The target was the F-box/WD-40 repeat-containing protein At3g52030-like from Rosales.

Target sequence: MAGIKTLCFNPCSHQVFAGTATGYGFCWDLRMGLLWKTRVSQNSVYSMQHQRNDASTLAVGGIDGVLRLLNQNTGEVISRCILDGYLSPSSQNTLGATQRTRGRRLSEDTAIDSILRSCRPPITCLAVGMKKVITTHNSKYIRIWKFD

Starting nanobody, numbered sequentially along the chain: QVQLVESGGGSVQAGGSLRLSCAASGYTSSIKIMGWFRQAPGKEREGVAALRTGNGYTYYADSVKGRFTVSLDNAKNTVYLQMNSLKPEDTALYYCAALVDPWRPVTSASSYDYWGQGTQVTVSA

A model of the two together, with the target as the first chain:
Amino acid sequence: MAGIKTLCFNPCSHQVFAGTATGYGFCWDLRMGLLWKTRVSQNSVYSMQHQRNDASTLAVGGIDGVLRLLNQNTGEVISRCILDGYLSPSSQNTLGATQRTRGRRLSEDTAIDSILRSCRPPITCLAVGMKKVITTHNSKYIRIWKFD
Amino acid sequence: QVQLVESGGGSVQAGGSLRLSCAASGYTSSIKIMGWFRQAPGKEREGVAALRTGNGYTYYADSVKGRFTVSLDNAKNTVYLQMNSLKPEDTALYYCAALVDPWRPVTSASSYDYWGQGTQVTVSA
């Protein structure tokens, strides 16, 4: 049993999502019970957020630096993304202490440990918008991910 | 111990409807969740729908929402799966299952303690 590190709630579906220090994700439906339990990663989950626009996805980030999108109803991993190089803005872009980030989708057979840690700094927090994910990585910058 | 018997399977054309039944017998008071699973040839068994016996609340897989309805007749200890607007991809062996431990994941087949023998549903184009 591992400690819960993060929690989010989807009031439209009545589902509570939790992520643990050992890499598990959980989904509780407040009326049905435990819907799913999934080993999302080998290491700690630090942040989770559901996508608001009736998309059935859940964004998950943690110590391995991989942004994962899960099916909210099943907990299955839909996609895994990492930083694909840097966009190194000049000292200022339009959002001050933020940096635009290119994301790269990983193939299913890609081993996370084969990827340089500098390409996958730990995701400490995340927030989800309509076509954006915003993450923090234990640095002074907030990263804004663009999805095509 | 609990025994589950499915019935109502058969062949139907796309767009048609079928109603599956699952009669439960034995120590049925122990059952907390009744679930429906299906397995198509060459595929893994997948969860379709579930019903919590204590409050009647239901869960559906995304692939069947709006088309399938699960219901319970407490007097008969029978769970139904009404399948409307059937598609060829719904073709599978359908299983009824019972979950006793309410702390186990509803969507996982490994959570379920008792299983029926299955009833075949075939949907032709």

All structures and binding outcomes were predicted by computation, and none were measured.

## Trial 1

The substitution was Thr107→Ile in CDR3. The threonine packed against target Leu35 and hydrogen-bonded to its backbone through both main chain and side chain. Predicted binding improved, and the variant became the current lead. Isoleucine gave up the side-chain hydrogen bond but kept the backbone pairing and extended its packing to target Trp36 and Thr74. Covering this largely nonpolar patch was probably worth more than the hydroxyl.

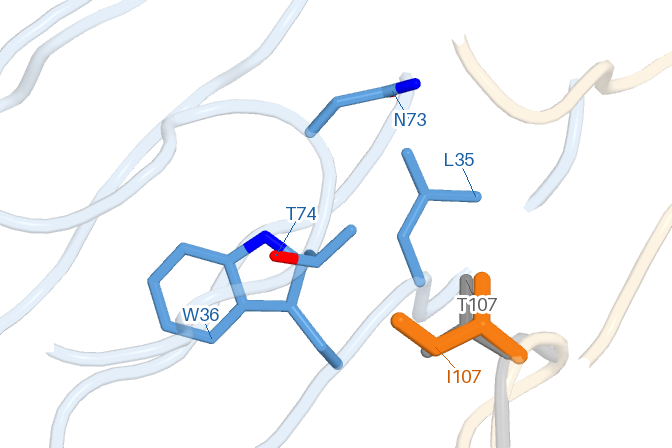
Thr107→Ile beside target Leu35, Trp36, Asn73 and Thr74, with the old side chain gray, the new one orange and target residues blue. Throughout, dashed lines are the polar contacts of just the one model drawn; the text goes by what most predictions agree on, which may be fewer bonds.

## Trial 2

This trial combined Ile33→Phe + Arg52→Leu + Asn55→Ile + Ile107→Leu. Ile33 (CDR1) and Arg52 (CDR2) packed on target Met32, Arg52 and Asn55 hydrogen-bonded to the target backbone at Met32 and Arg31, respectively, and Ile107 covered its patch. The modelled interface became far weaker, and the variant was dropped. No reliable binding mode emerged. Removing the CDR2 hydrogen-bond donors may have contributed, but no substitution could be singled out.

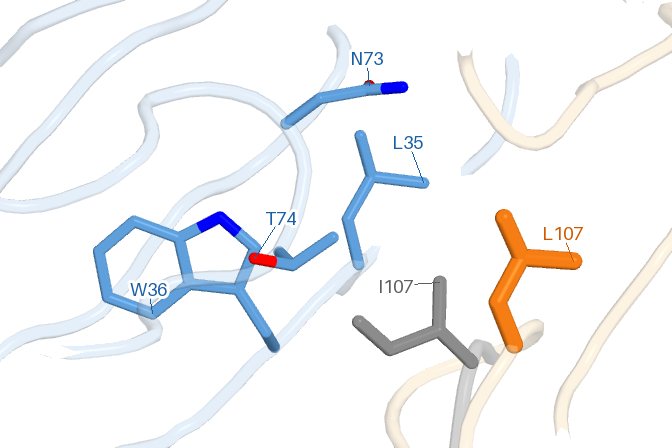
Ile107→Leu, overlaid on the earlier design's pose, with target Leu35, Trp36, Asn73 and Thr74.

## Trial 3

In Ile33→Pro + Leu51→Asp, the original isoleucine packed on target Met32, which the CDR2 leucine only grazed. Predicted affinity fell sharply, leaving the current lead in place. The variant could not be positioned with confidence. Proline restricts the backbone and aspartate puts charge at a hydrophobic position, so either might have disturbed the nanobody's own structure.

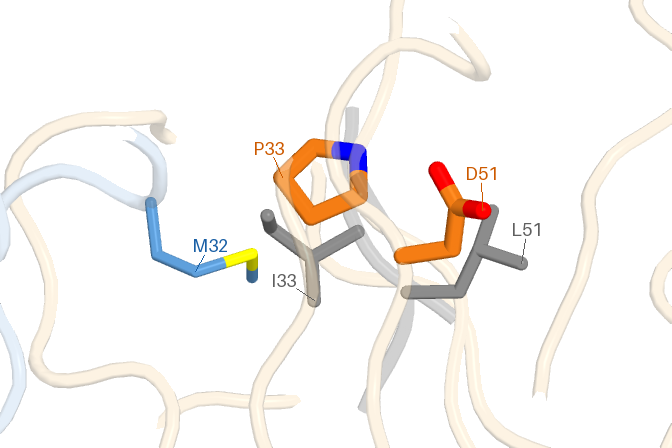
Ile33→Pro + Leu51→Asp near target Met32.

## Trial 4

Arg104→Gly + Ile107→Thr changed a CDR3 arginine that brushed target Leu34 and the isoleucine lying on target Leu35, Trp36 and Thr74. Computed binding worsened greatly, and the pair was discarded. No dependable complex was obtained. Because the starting design had docked with Thr107, added loop flexibility from glycine may have compounded the loss of the isoleucine.

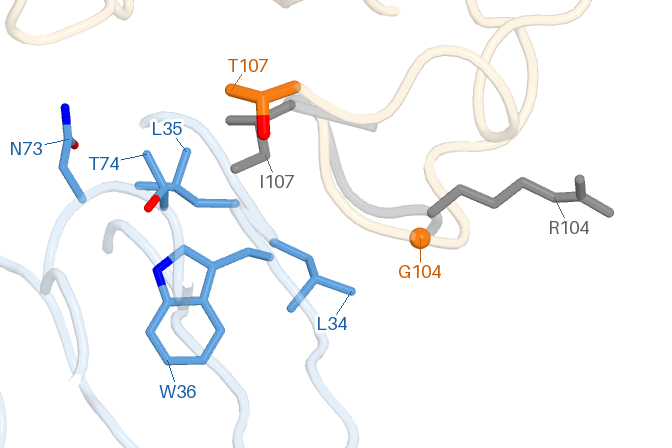
Arg104→Gly + Ile107→Thr, superimposed on the earlier design's pose, with target Leu34, Leu35, Trp36, Asn73 and Thr74.

## Trial 5

Thr58→Met + Ile107→Phe replaced a CDR2 residue at the fringe of target Met32 and the side chain packed on target Leu35, Trp36 and Thr74. The predicted interface was much weaker, so the current lead stood. The variant's placement was uncertain. A rigid phenyl ring may have fitted poorly so close to the paired backbones, although its effect was not separated from that of Met58.

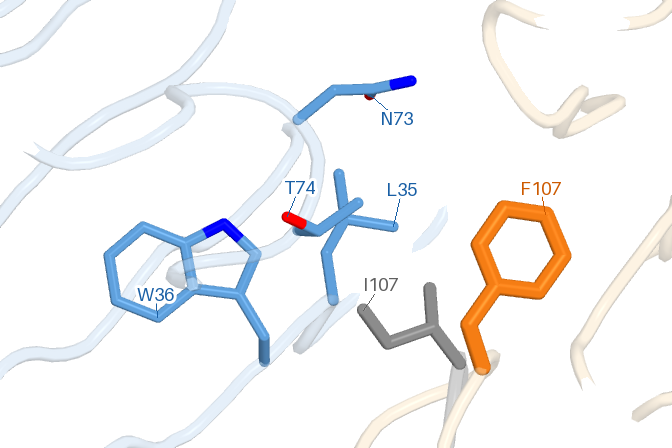
Ile107→Phe, laid over the earlier design's pose, with target Leu35, Trp36, Asn73 and Thr74.

## Trial 6

Tyr59→Met altered a CDR2 residue that packed on target Met32, Leu35 and Asn73 and hydrogen-bonded to Asn73. Predicted affinity held steady, and the substitution was not adopted. Methionine retained the packing on Met32 and Leu35 but lost Asn73, as did the hydrogen bond from binder Asp62. Binder Arg52 shifted its backbone bond from target Met32 to Arg31. Nonpolar packing appeared to matter more at position 59 than the tyrosine hydroxyl.

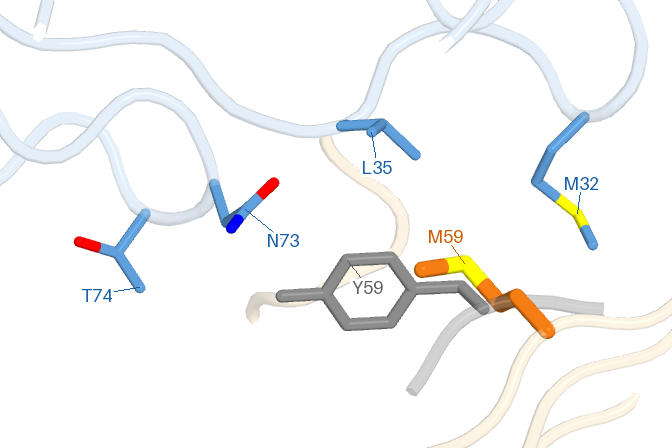
Tyr59→Met with target Met32, Leu35, Asn73 and Thr74.

## Trial 7

The substitutions were Leu51→Asn + Tyr57→Glu + Arg104→Ala + Pro105→Phe. Leu51 and Arg104 had marginal contact with target Met32 and Leu34, respectively, while Tyr57 packed on target Arg31 and Pro105 on target Leu34 and Trp36. Modelled binding deteriorated markedly, and none was kept. With no credible pose and both CDR2 and CDR3 altered, the cause remained unresolved.

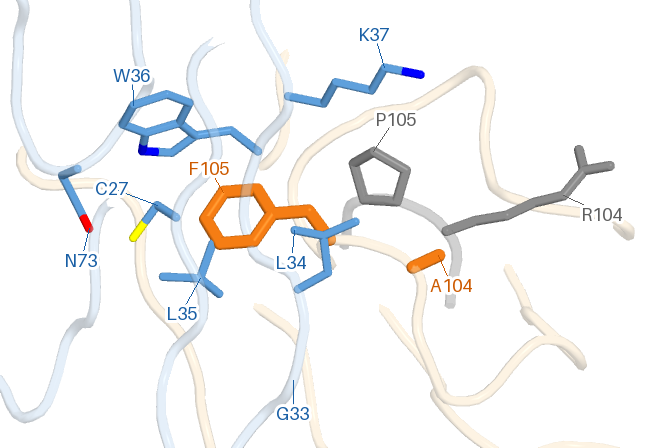
Arg104→Ala + Pro105→Phe, overlaid on the earlier design's pose, with target Cys27, Gly33, Leu34, Leu35, Trp36, Lys37 and Asn73.

## Trial 8

Val106→Ile + Ser108→Tyr flanked position 107 in CDR3. The valine paired with the backbone of target Leu34 and Leu35 and packed on Met32 and Leu35, whereas the serine had no consistent contact. The computed interface became stronger, and both substitutions entered the current lead. Ile106 preserved the valine's contacts, while Tyr108 packed on target Trp36 and hydrogen-bonded to the backbone of target Lys37. This longer reach along the target strand plausibly explained the gain, though neither substitution was tested alone.

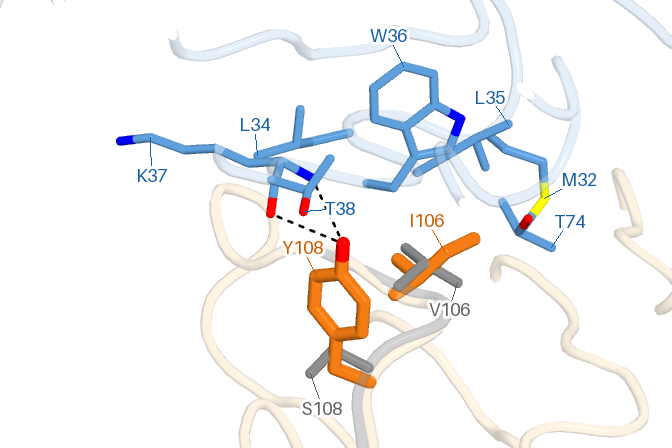
Val106→Ile + Ser108→Tyr with target Met32, Leu34, Leu35, Trp36, Lys37, Thr38 and Thr74.

## Trial 9

Lys32→Tyr + Thr58→Trp + Tyr59→Trp + Trp103→Asp spanned all three CDRs. Lys32 had no stable contact, Thr58 and Trp103 skimmed target Met32 and Leu34, respectively, and Tyr59 lay against target Met32, Leu35 and Asn73, hydrogen-bonding to the last. Predicted affinity rose, and all four were carried forward. Tyr32 formed a hydrogen bond to the backbone of target Met32. Trp59 no longer packed on Met32 but kept Leu35 and Asn73, as suited a broad ring with a hydrogen-bond donor. Trp58 and Asp103 stayed peripheral, and the gain could not be assigned to any one change.

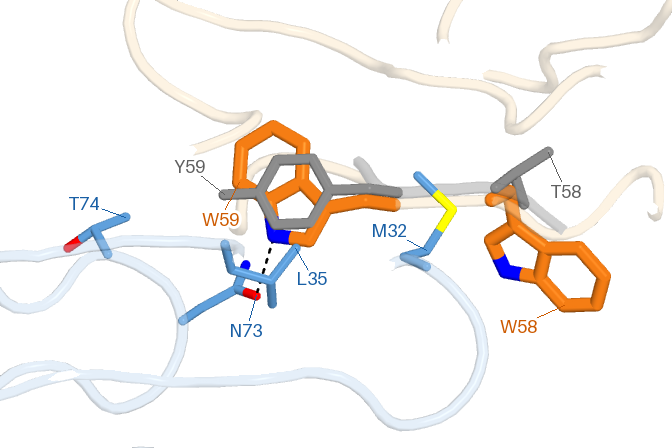
Thr58→Trp + Tyr59→Trp with target Met32, Leu35, Asn73 and Thr74.

## Trial 10

Tyr32→Lys + Ile107→Thr restored two starting residues. Tyr32 had bonded to the backbone of target Met32, and Ile107 had packed on target Leu35, Trp36 and Thr74. Predicted binding worsened substantially, and the current lead was retained. Lys32 made no lasting contact, and Thr107 regained its side-chain bond to Leu35 but left Trp36 and Thr74. Binder Pro105 and Ile106 also lost packing on target Trp36 and Gly33, respectively, suggesting a looser CDR3.

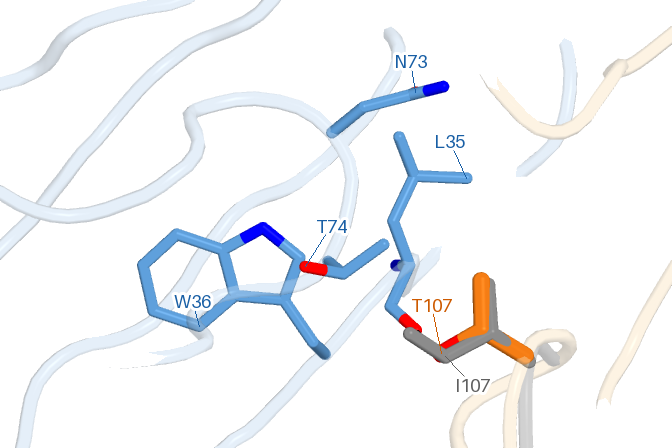
Ile107→Thr with target Leu35, Trp36, Asn73 and Thr74.

## Trial 11

Asn55→Tyr replaced a CDR2 side chain that hydrogen-bonded to the backbone of target Arg31. The modelled interface was neither stronger nor weaker, and Asn55 was kept. The tyrosine found no steady partner on the target. The lost bond was apparently dispensable, perhaps because binder Arg52 also engaged the Arg31 backbone.

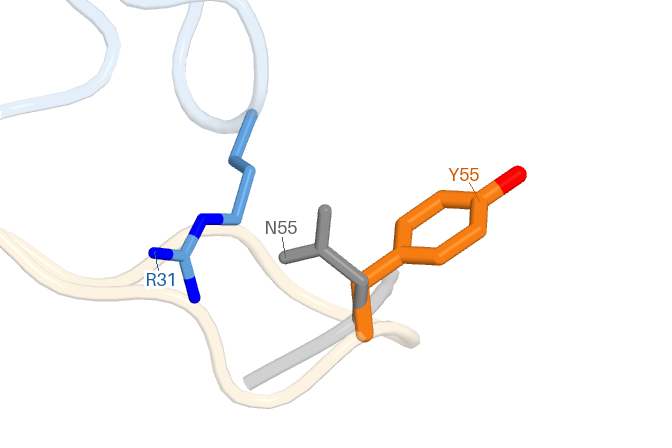
Asn55→Tyr beside target Arg31.

## Trial 12

Leu51→Ile exchanged a residue in only glancing contact with target Met32. Expected affinity was essentially unchanged, and the current lead remained. Isoleucine was equally remote from the target, so this conservative exchange probably had little to alter.

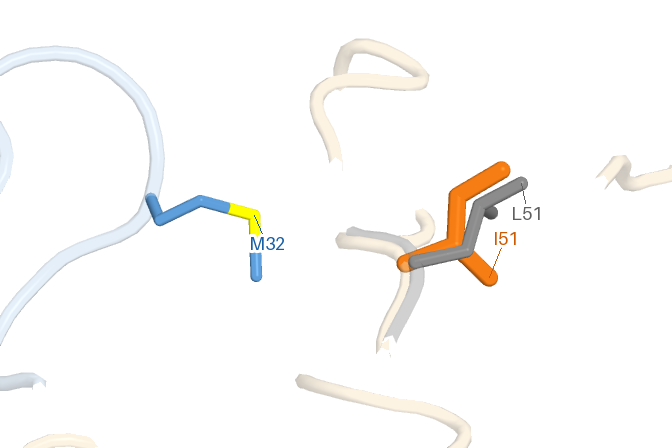
Leu51→Ile near target Met32.

## Trial 13

Ile107→Thr was made alone, at the residue that paired with the backbone of target Leu35 and packed on Leu35, Trp36 and Thr74. Computed binding worsened greatly, and Ile107 stayed. Threonine again contacted only Leu35. Neighboring Ile106 lost its packing on target Gly33 and Leu34 and its backbone bond to Leu35. Ile107 therefore seemed to seat the adjoining loop as well as cover its own patch, and its removal could by itself account for the decline in trial 10.

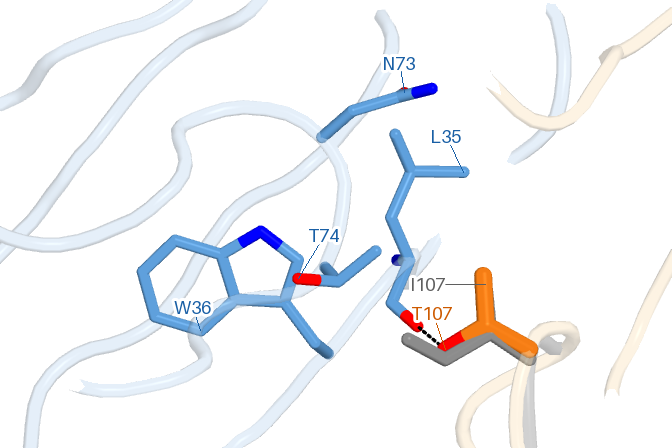
Ile107→Thr against target Leu35, Trp36, Asn73 and Thr74.

## Trial 14

Pro105→Asn changed the CDR3 residue resting on target Leu34 and Trp36. The predicted interface became weaker, and the substitution was rejected. Asparagine touched the same residues, while binder Tyr108 lost the packing it had on target Lys37 in the current lead. A polar amide probably suited this hydrophobic surface less well than the proline ring, and may also have left the loop more mobile.

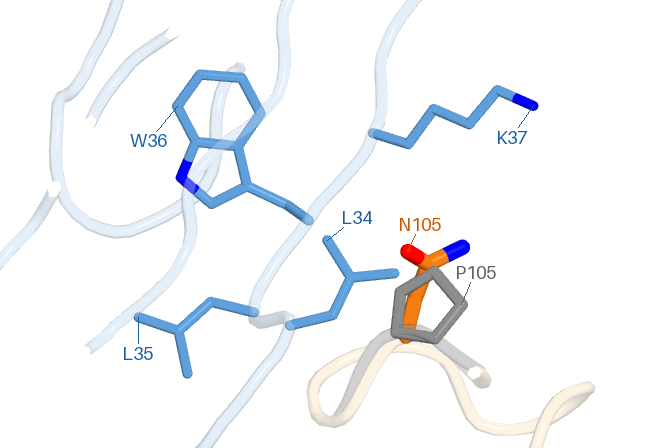
Pro105→Asn with target Leu34, Leu35, Trp36 and Lys37.

## Trial 15

Tyr32→Arg replaced the CDR1 side chain that hydrogen-bonded to the backbone of target Met32. Modelled affinity stayed level, and the current lead was unchanged. Arginine made no persistent contact, and binder Tyr108 again lost its packing on target Lys37. Neither interaction seemed essential, which argued against that packing loss as the explanation for trial 14.

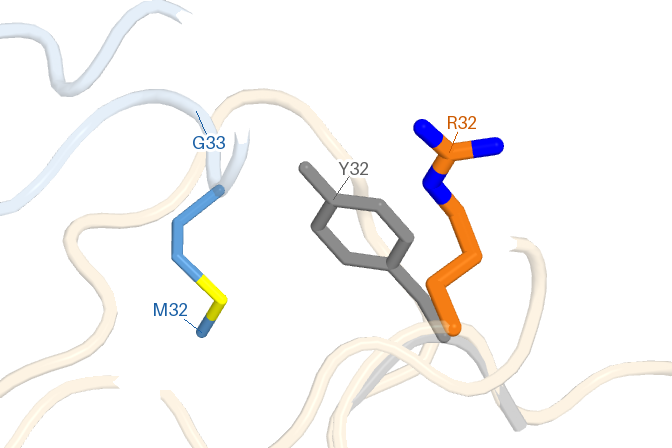
Tyr32→Arg near target Met32 and Gly33.

## Trial 16

Leu51→Thr revisited the CDR2 position on the margin of target Met32. Predicted binding was steady, and leucine was retained. Threonine likewise made little contact. The position evidently tolerated a small polar side chain, although this did not establish whether the aspartate or asparagine tried earlier was harmless.

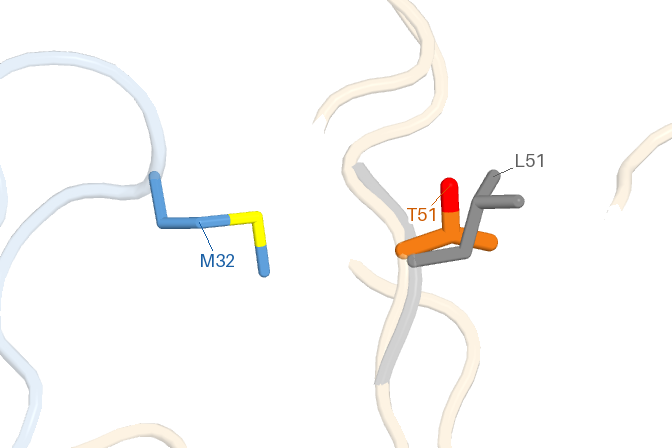
Leu51→Thr near target Met32.

## Trial 17

In Pro105→Tyr + Ile106→Val, the proline had packed on target Leu34 and Trp36, and the isoleucine along target Met32 to Leu35, with backbone bonds to Leu34 and Leu35. The computed interface was about as strong as before, and the pair was not taken up. Tyr105 spread across target Leu34 to Lys37, while Val106 kept the backbone bonds but packed only on Leu35. The larger ring may have offset the smaller valine. Proline was thus not indispensable, and an aromatic residue at 105 was unlikely to explain trial 7 by itself.

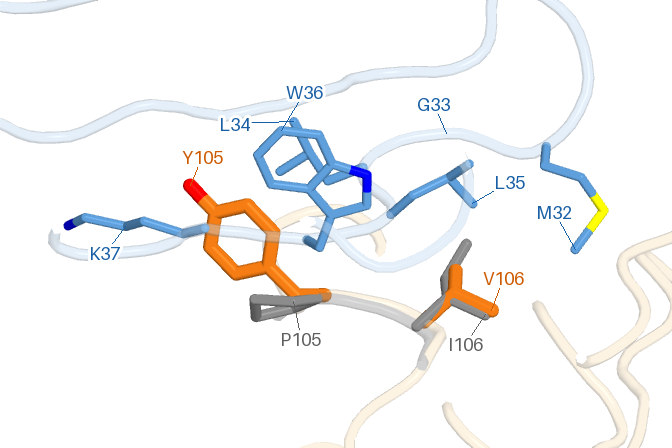
Pro105→Tyr + Ile106→Val with target Met32, Gly33, Leu34, Leu35, Trp36 and Lys37.

## Trial 18

This trial combined Tyr57→Leu + Arg104→Tyr + Ile106→Thr + Tyr108→Gly. Tyr57 packed on target Arg31 and Met32, Arg104 grazed target Leu34, Ile106 ran along target Met32 to Leu35, and Tyr108 engaged target Trp36 and Lys37. Predicted affinity dropped steeply, and the variant was set aside. No trustworthy pose was found. Reducing nonpolar surface on both sides of Ile107 was a plausible cause, but the other substitutions could also have contributed.

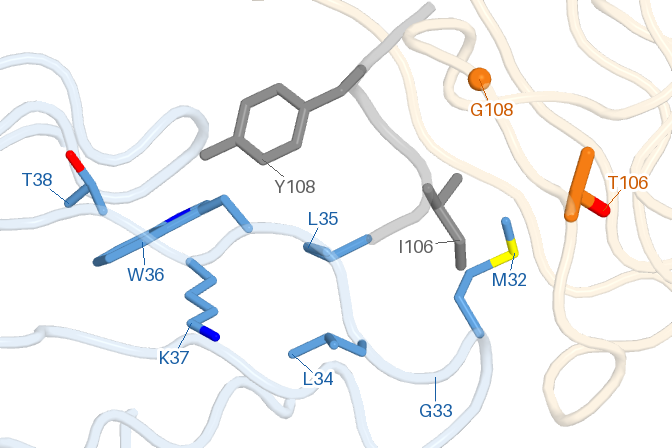
Ile106→Thr + Tyr108→Gly, superimposed on the earlier design's pose, with target Met32, Gly33, Leu34, Leu35, Trp36, Lys37 and Thr38.

## Final design and target preferences

The best design was that of trial 9, carrying Lys32→Tyr + Thr58→Trp + Tyr59→Trp + Trp103→Asp + Val106→Ile + Thr107→Ile + Ser108→Tyr. It was predicted to bind far better than the starting nanobody, with a confidently modelled interface.

Final sequence: QVQLVESGGGSVQAGGSLRLSCAASGYTSSIYIMGWFRQAPGKEREGVAALRTGNGYWWYADSVKGRFTVSLDNAKNTVYLQMNSLKPEDTALYYCAALVDPDRPIIYASSYDYWGQGTQVTVSA

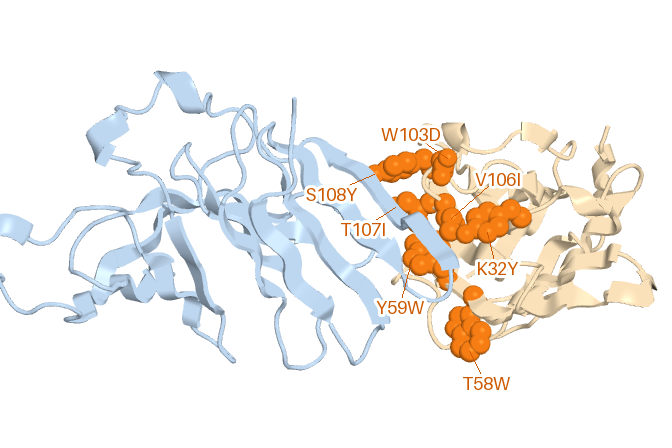
The whole final complex, with the target pale blue, the binder pale orange and side chains that differ from the start shown as orange spheres.

The predictions favored a CDR3 that paired with the backbone of target Leu34 and Leu35 and covered the surrounding strand with hydrophobic side chains. The clearest preference was for isoleucine at binder position 107, against target Leu35, Trp36 and Thr74. Beside it, the favored designs had a ring at 105 (proline, or tyrosine alongside Val106), isoleucine or valine at 106, and tyrosine at 108 reaching target Trp36 and Lys37.

CDR2 supplied the other main contacts. Arg52 and Tyr57 lay against target Arg31 and Met32, though neither was varied alone. Position 59 accepted a large aromatic or methionine over target Leu35, and framework residues Tyr60 and Asp62 added hydrogen bonds around target Asn71 and Asn73. Binder positions 32, 51 and 55 each tolerated substitution without a predicted gain.

The predictions disfavored the polar residues threonine at 107 and asparagine at 105, even though both kept contact with the target. Leucine or phenylalanine at 107, proline at 33, and replacements of Arg52, Tyr57 or Arg104 appeared only in combinations that lost a reliable pose, so they warranted caution without being individually implicated.